User: The target is a DUF1844 domain-containing protein from a Planctomycetota bacterium.

Target sequence: MPEDAQAKAAPEKEPPAGEEEKEMSFEEAVETPEAKFTILVSSLATQVLVSLGQIENPLSKKKEVDLKSARFSIDLLQMLSDKTRGNLTDIEKRYLDGVLYRLRMGYVEASK

Starting minibinder: DEEKMEKLEEIMIEMGISFLNYLEAYQLAKQQIKRLERRNKNGGSPKAKRAERRVIKAFKAARKQFEKNFDDFEKEFEEIMEEDD

In silico complex, binder last:
Amino acid sequence: MPEDAQAKAAPEKEPPAGEEEKEMSFEEAVETPEAKFTILVSSLATQVLVSLGQIENPLSKKKEVDLKSARFSIDLLQMLSDKTRGNLTDIEKRYLDGVLYRLRMGYVEASK
Amino acid sequence: DEEKMEKLEEIMIEMGISFLNYLEAYQLAKQQIKRLERRNKNGGSPKAKRAERRVIKAFKAARKQFEKNFDDFEKEFEEIMEEDD
Repeated sequence: MPEDAQAKAAPEKEPPAGEEEKEMSFEEAVETPEAKFTILVSSLATQVLVSLGQIENPLSKKKEVDLKSARFSIDLLQMLSDKTRGNLTDIEKRYLDGVLYRLRMGYVEASK
Repeated sequence: DEEKMEKLEEIMIEMGISFLNYLEAYQLAKQQIKRLERRNKNGGSPKAKRAERRVIKAFKAARKQFEKNFDDFEKEFEEIMEEDD
């Protein structure tokens, strides 16, 4: 149906100078963060922290402990460490190693 | 050394929360845009387009906050590692 009564009778108050409007779909308008190795490591580490009950589960909004899920995600991080051996910058390697060490300590504490 | 590990734990928890907040903001924006598009077949009214722009703007702000938090986390990580010197 054509727009019957709406001759655009509600004009915008004024387009601010210097503001440009582009017609884009959500996917075209959305920019994602730059992919970084440390972001990948942090995403897996976050899964461990949620599984250790140190961060609320985003679906249940509760701190829940799931040791099998925590171990699985720690194992994924270890596999990542193995597969990237010799190919990380010094900062990336220290970050991954430190994260793994801290997460394993948290796993042991949660399993007592 | 214990103080260093405590700082690292705090940073990791804060970054984890920030990462989850970003993911939630992305899903909420996606759902809101999808709802707006369903109601305005063959193009939206000016009100619908303004609402869509506000949703996208809010998501871009959330993305920028996540990027800032992550950059701050990387700086804190490096500073903590240098404290051992």

All structures and binding effects here are computed, not measured.

What does I13L do? In binder helix 1, I13 only grazes target L49, Q54 and I55.

Reply: Predicted affinity decreases, so the start remains the running best. Leucine rests against target I55, but binder I17 loses that contact, so the new shape may merely trade one contact for another.

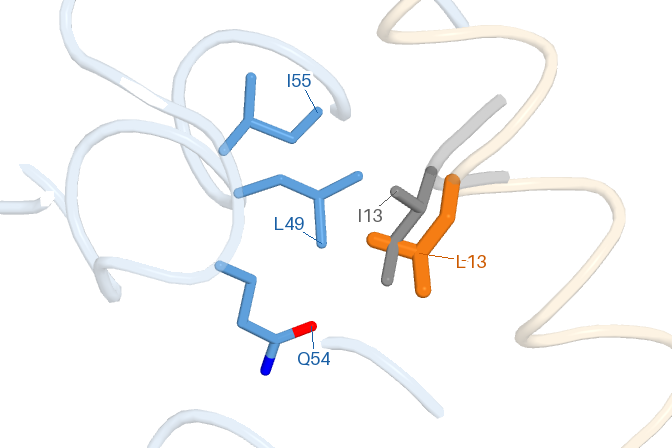
I13L beside target L49, Q54 and I55, with the old side chain gray, the new one orange and target residues blue. Each close-up shows one of several predicted models, with close polar atoms joined by dashes; the text counts only contacts that most of the models share.

User: What about E9T with E24V, in helix 1? E9 forms a salt bridge with target R102, and E24 with target K61.

Reply: This mutant decreases predicted affinity. No reliable pose emerges, so blaming the removal of the salt bridges is only an inference.

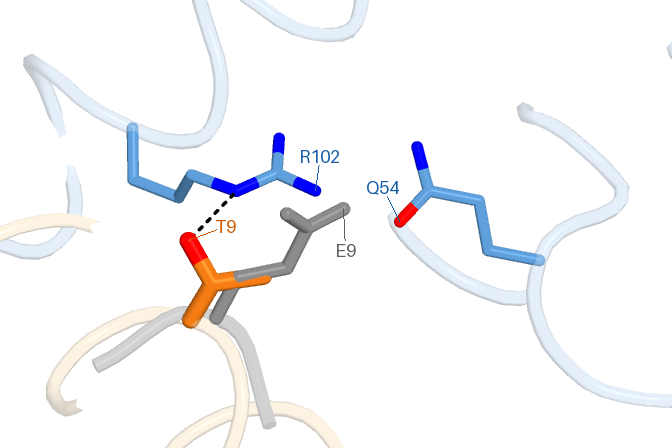
E9T near target Q54 and R102.

User: In helix 2, F66 and E67 both touch target P33. What happens with F66M and E67P?

Reply: Predicted affinity decreases sharply, and the binder cannot be placed with confidence. Proline probably disrupts the helix, though losing the aromatic ring may also matter.

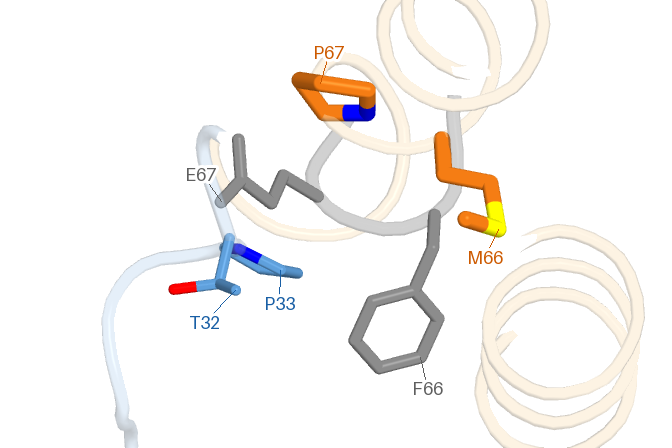
F66M and E67P near target T32 and P33.

User: And F70Q? This helix 2 ring lies against target K36, T38 and I39.

Reply: The replacement decreases predicted affinity. Of those partners, glutamine keeps only I39, suggesting that a broad ring covers this patch better than a flexible amide.

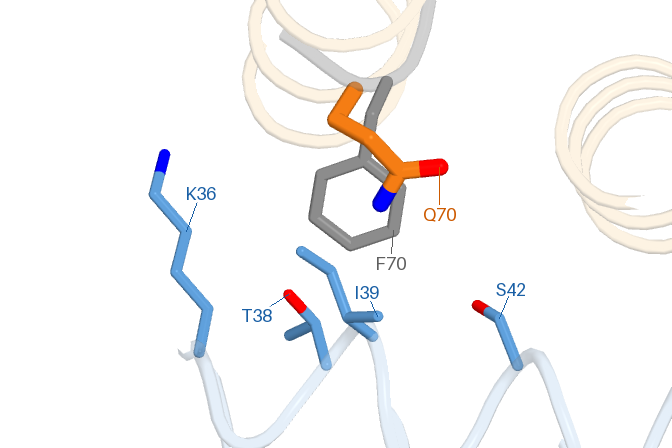
F70Q with target K36, T38, I39 and S42.

User: E37, in helix 1, has no stable target contact. How does E37R fare?

Reply: Predicted affinity increases, making this the running best. Arginine only brushes target M24, S25 and F26, while binder K49 gains a salt bridge to target E19. Reversing the charge plausibly suits this acidic stretch of the target.

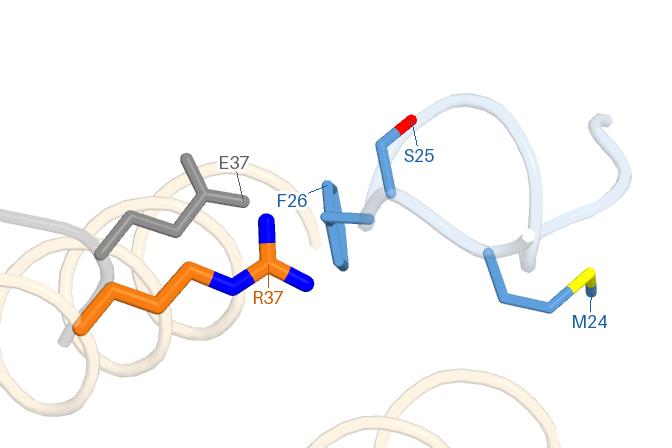
E37R beside target M24, S25 and F26.

User: What of R63T with E78L, in helix 2? R63 touches target E31, T32 and P33 and hydrogen-bonds to the E31 backbone. E78 touches target I91 and pairs with R94.

Reply: Together they increase predicted affinity, and both are carried forward. Threonine preserves the arginine's contacts with a smaller side chain. Leucine trades the salt bridge for packing against target R94 and Y95. Reduced flexibility or added nonpolar contact could explain the gain.

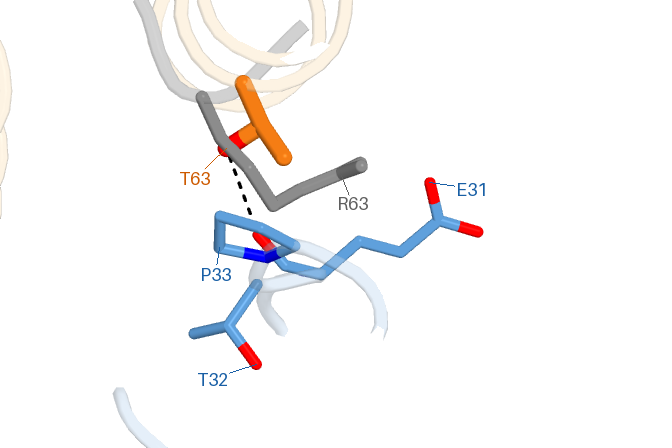
R63T with target E31, T32 and P33.

User: Consider E9Y, K30R and F77M. In helix 1, E9 bonds with target Q54 and R102, and K30 touches target F26. In helix 2, F77 meets target Y95, G98 and V99.

Reply: Predicted affinity increases, and all three join the running best. Tyrosine spans target L49, Q54 and R102, arginine keeps target F26 and adds a salt bridge to E27, and methionine retains target Y95. The new ring and charge pair may both help, but their effects cannot be separated.

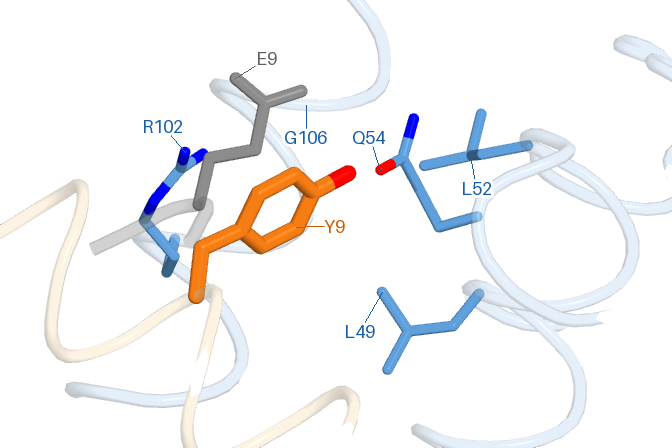
E9Y among target L49, Q54 and R102.

User: M12, in helix 1, nestles against target V99, R102 and L103. What does M12E do?

Reply: It decreases predicted affinity. Glutamate forms a salt bridge with target R102 but loses L103, and binder M5 loses its backbone hydrogen bond to R102. The charge pair probably cannot repay placing an acid in a largely nonpolar site.

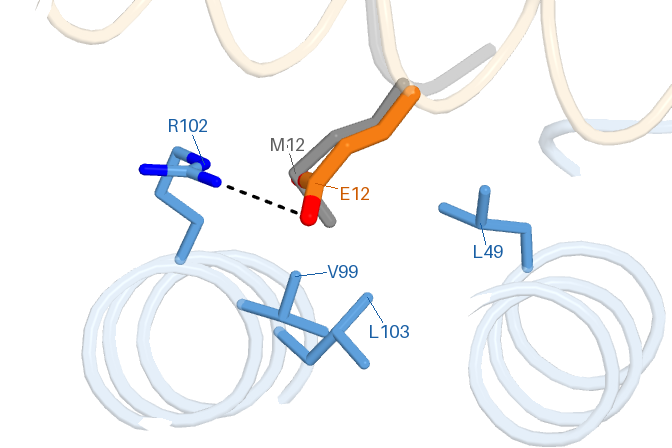
M12E among target V99, R102 and L103.

User: How about Y9T, I33V and M81A? Y9 touches target L49, Q54 and R102; I33, in helix 1, touches target F26; and M81, in helix 2, touches target R94, Y95 and G98.

Reply: There is a large decrease in predicted affinity. Threonine hydrogen-bonds to target R102 but loses L49 and Q54, valine still reaches target F26, and alanine makes no lasting contact. Shrinking these side chains together likely removes too much packing.

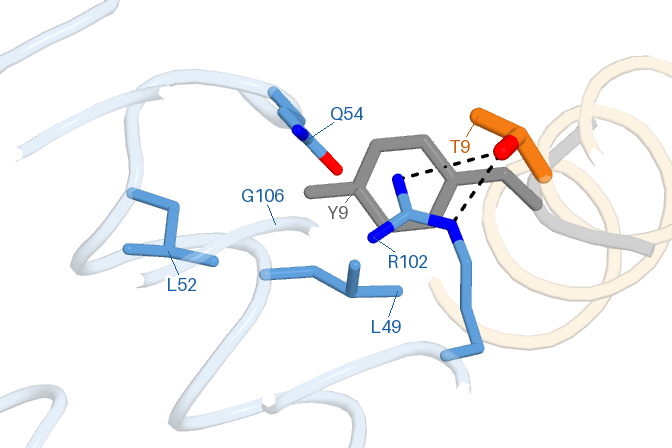
Y9T with target L49, Q54 and R102.

User: And L78Y, where leucine sits against target I91 and Y95?

Reply: Predicted affinity decreases. Tyrosine hydrogen-bonds to target D90 and touches I91 and R94, but leaves Y95. Binder M81 also loses target Y95, and binder E82 loses its salt bridge to R94, so the bulkier ring may unsettle its neighbors.

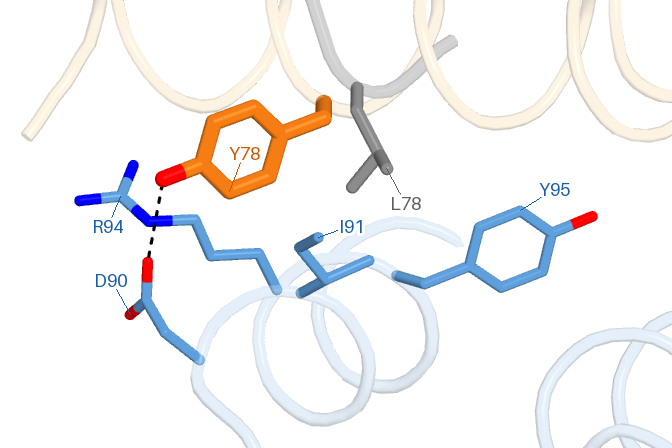
L78Y with target D90, I91, R94 and Y95.

User: What about L8K, K60I and F66Q? L8, in helix 1, touches target R102. In helix 2, K60 pairs with target E31, and F66 touches target P33.

Reply: The combination decreases predicted affinity. The binder shifts, with isoleucine meeting target F26, A29 and V30, while binder K8 and Q66 find no stable partners. Losing nonpolar contacts or the salt bridge could be responsible.

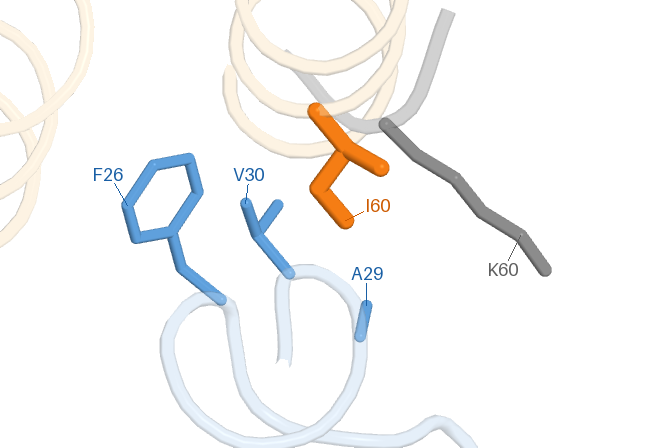
K60I near target F26, A29 and V30, with the old binder overlaid on the new pose.

User: What does F66T do alone, replacing the ring against target P33?

Reply: Predicted affinity decreases. Threonine scarcely reaches P33, and binder K60 loses its salt bridge to target E31. Aromatic rings stack well against proline, which a short, branched side chain probably cannot mimic.

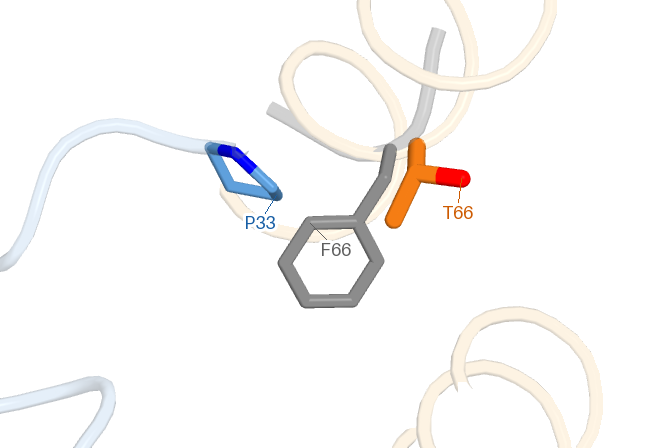
F66T beside target P33.

User: How do L8F, Y9F and F70Y fare together? L8 touches target R102, Y9 touches target L49, Q54 and R102, and F70 now touches target T38, I39 and S42.

Reply: Predicted affinity decreases greatly. F8 meets target V99 and R102, F9 exchanges target Q54 for G106, and Y70 hydrogen-bonds to target S42 but leaves T38. Binder M5 loses its backbone bond to R102. Adjacent rings might crowd that region, though the contacts do not explain so large a drop.

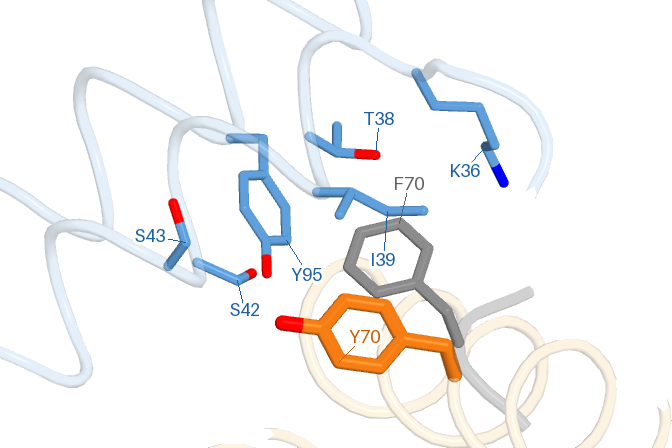
F70Y with target T38, I39, S42 and S43.

User: In helix 1, F19 touches target S43 and I33 touches target F26. What follows from F19N with I33L?

Reply: Predicted affinity is about unchanged, so the running best stands. Asparagine hydrogen-bonds to target S42 and T46, and leucine keeps target F26. On this hydroxyl-rich surface, polar bonds may compensate for the missing ring.

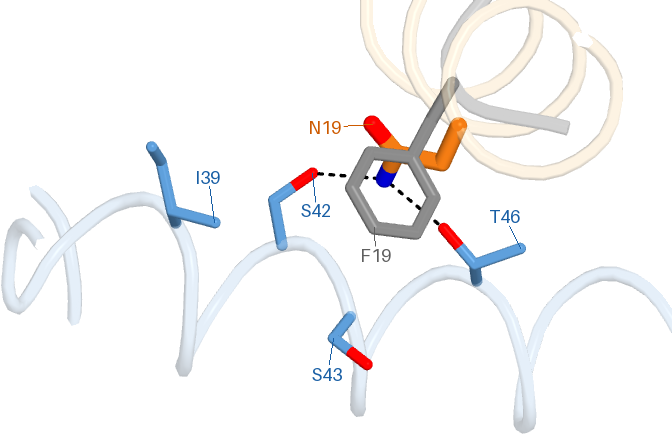
F19N near target S42, S43 and T46.

User: And F70Y alone, at the ring touching target T38, I39 and S42?

Reply: Predicted affinity holds roughly steady, and the replacement is not kept. Tyrosine hydrogen-bonds to all three, perhaps just repaying the cost of taking its hydroxyl out of water. This suggests the earlier large drop involves L8F, Y9F or the combination.

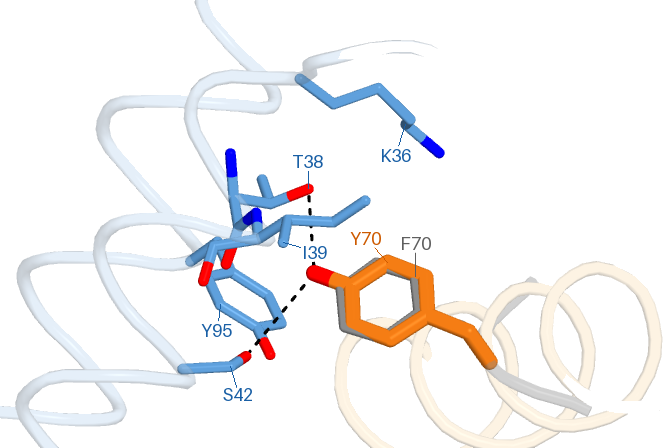
F70Y among target T38, I39 and S42.

User: Suppose F70Y at that same patch comes with I56M, where the helix 2 isoleucine touches target A29?

Reply: Predicted affinity hardly moves, and neither is carried forward. Methionine reaches target F26, A29 and V30, and tyrosine bonds to target T38 and I39. Binder K60 and T63 lose their bonds to target E31, possibly canceling those gains.

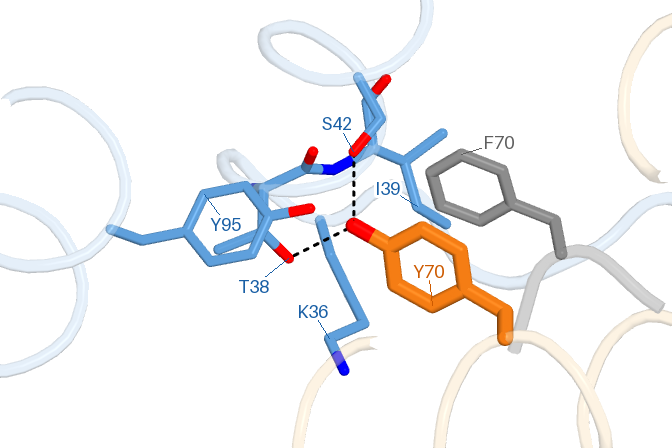
F70Y near target K36, T38 and I39.

User: What about R30P with F70I? R30 touches target F26 and pairs with E27, while F70 covers target T38, I39 and S42.

Reply: This pair decreases predicted affinity. Proline keeps target F26 without the salt bridge, and isoleucine loses target T38. Strain in helix 1 and the missing ring are both plausible causes.

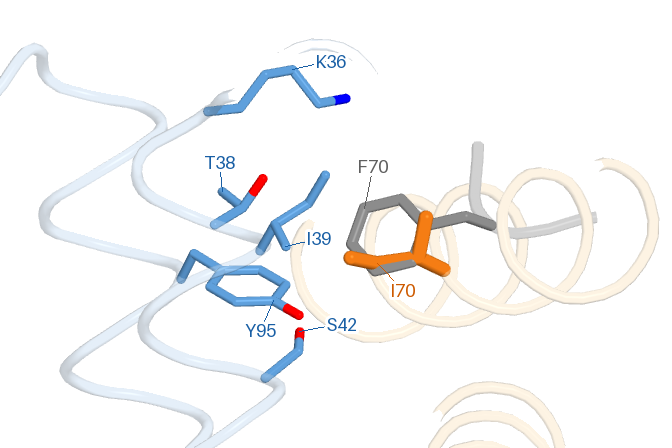
F70I with target T38, I39 and S42.

User: And I17K with E67Q? I17, in helix 1, touches target I55. E67 touches target P33 and hydrogen-bonds to the E34 backbone.

Reply: Predicted affinity stays about level, leaving the running best in place. Lysine still meets target I55, presumably through its carbon chain. Glutamine keeps target P33 without the backbone bond, whose loss may be minor or offset as binder F19 gains target I39 and S42.

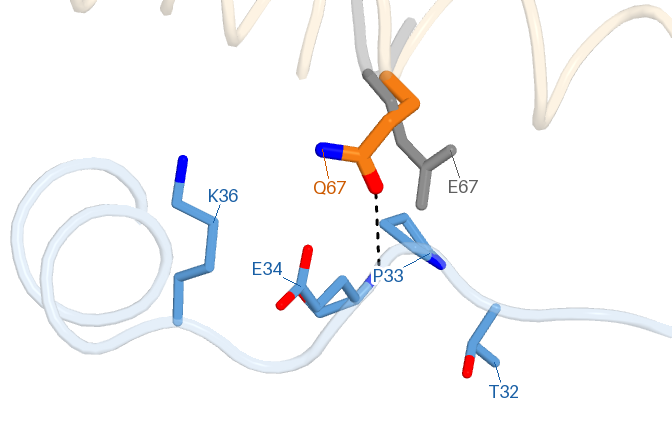
E67Q beside target P33 and E34.

User: Which design is best overall, and what does this target want from a binder?

Reply: The best carries E9Y, K30R, E37R, R63T, F77M and E78L, and its predicted affinity is far above that of the start.

Final sequence: DEEKMEKLYEIMIEMGISFLNYLEAYQLARQQIKRLRRRNKNGGSPKAKRAERRVIKAFKAATKQFEKNFDDFEKEMLEIMEEDD

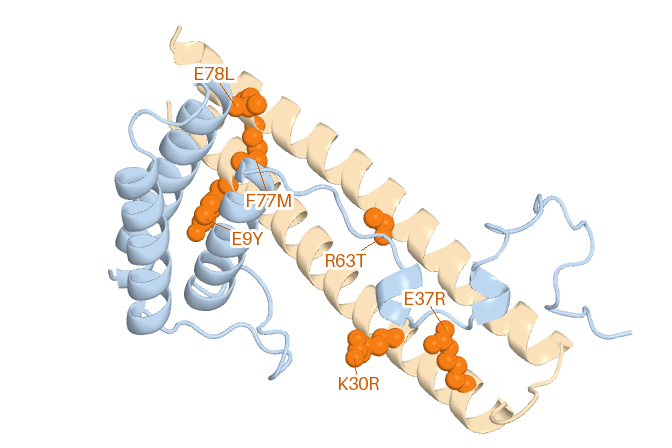
The final complex, with the target pale blue, the binder pale orange and side chains that differ from the start as orange spheres.

In binder helix 1, the predictions favor nonpolar M12 against target V99, R102 and L103, and positive R37 near the acidic stretch around target M24. Binder Y9, spanning target L49, Q54 and R102, and R30, beside target F26 and E27, are favored as a group with M77.

In helix 2, they favor aromatic rings at 66, against target P33, and at 70, against target T38, I39 and S42, where phenylalanine and tyrosine perform similarly. Nonpolar binder M77, L78 and M81 surround target Y95, while compact T63 bonds to the target E31 backbone, though most of this evidence comes from combined replacements.

Binder positions 17, 19 and 56 appear more tolerant. The predictions argue against an acid at 12, tyrosine at 78, polar non-aromatic residues at 66 or 70, shrinking 9, 33 and 81 together, combining L8F, Y9F and F70Y, and probably proline within either helix. Extra hydrogen bonds or salt bridges do not reliably increase predicted affinity, especially when they cost existing packing.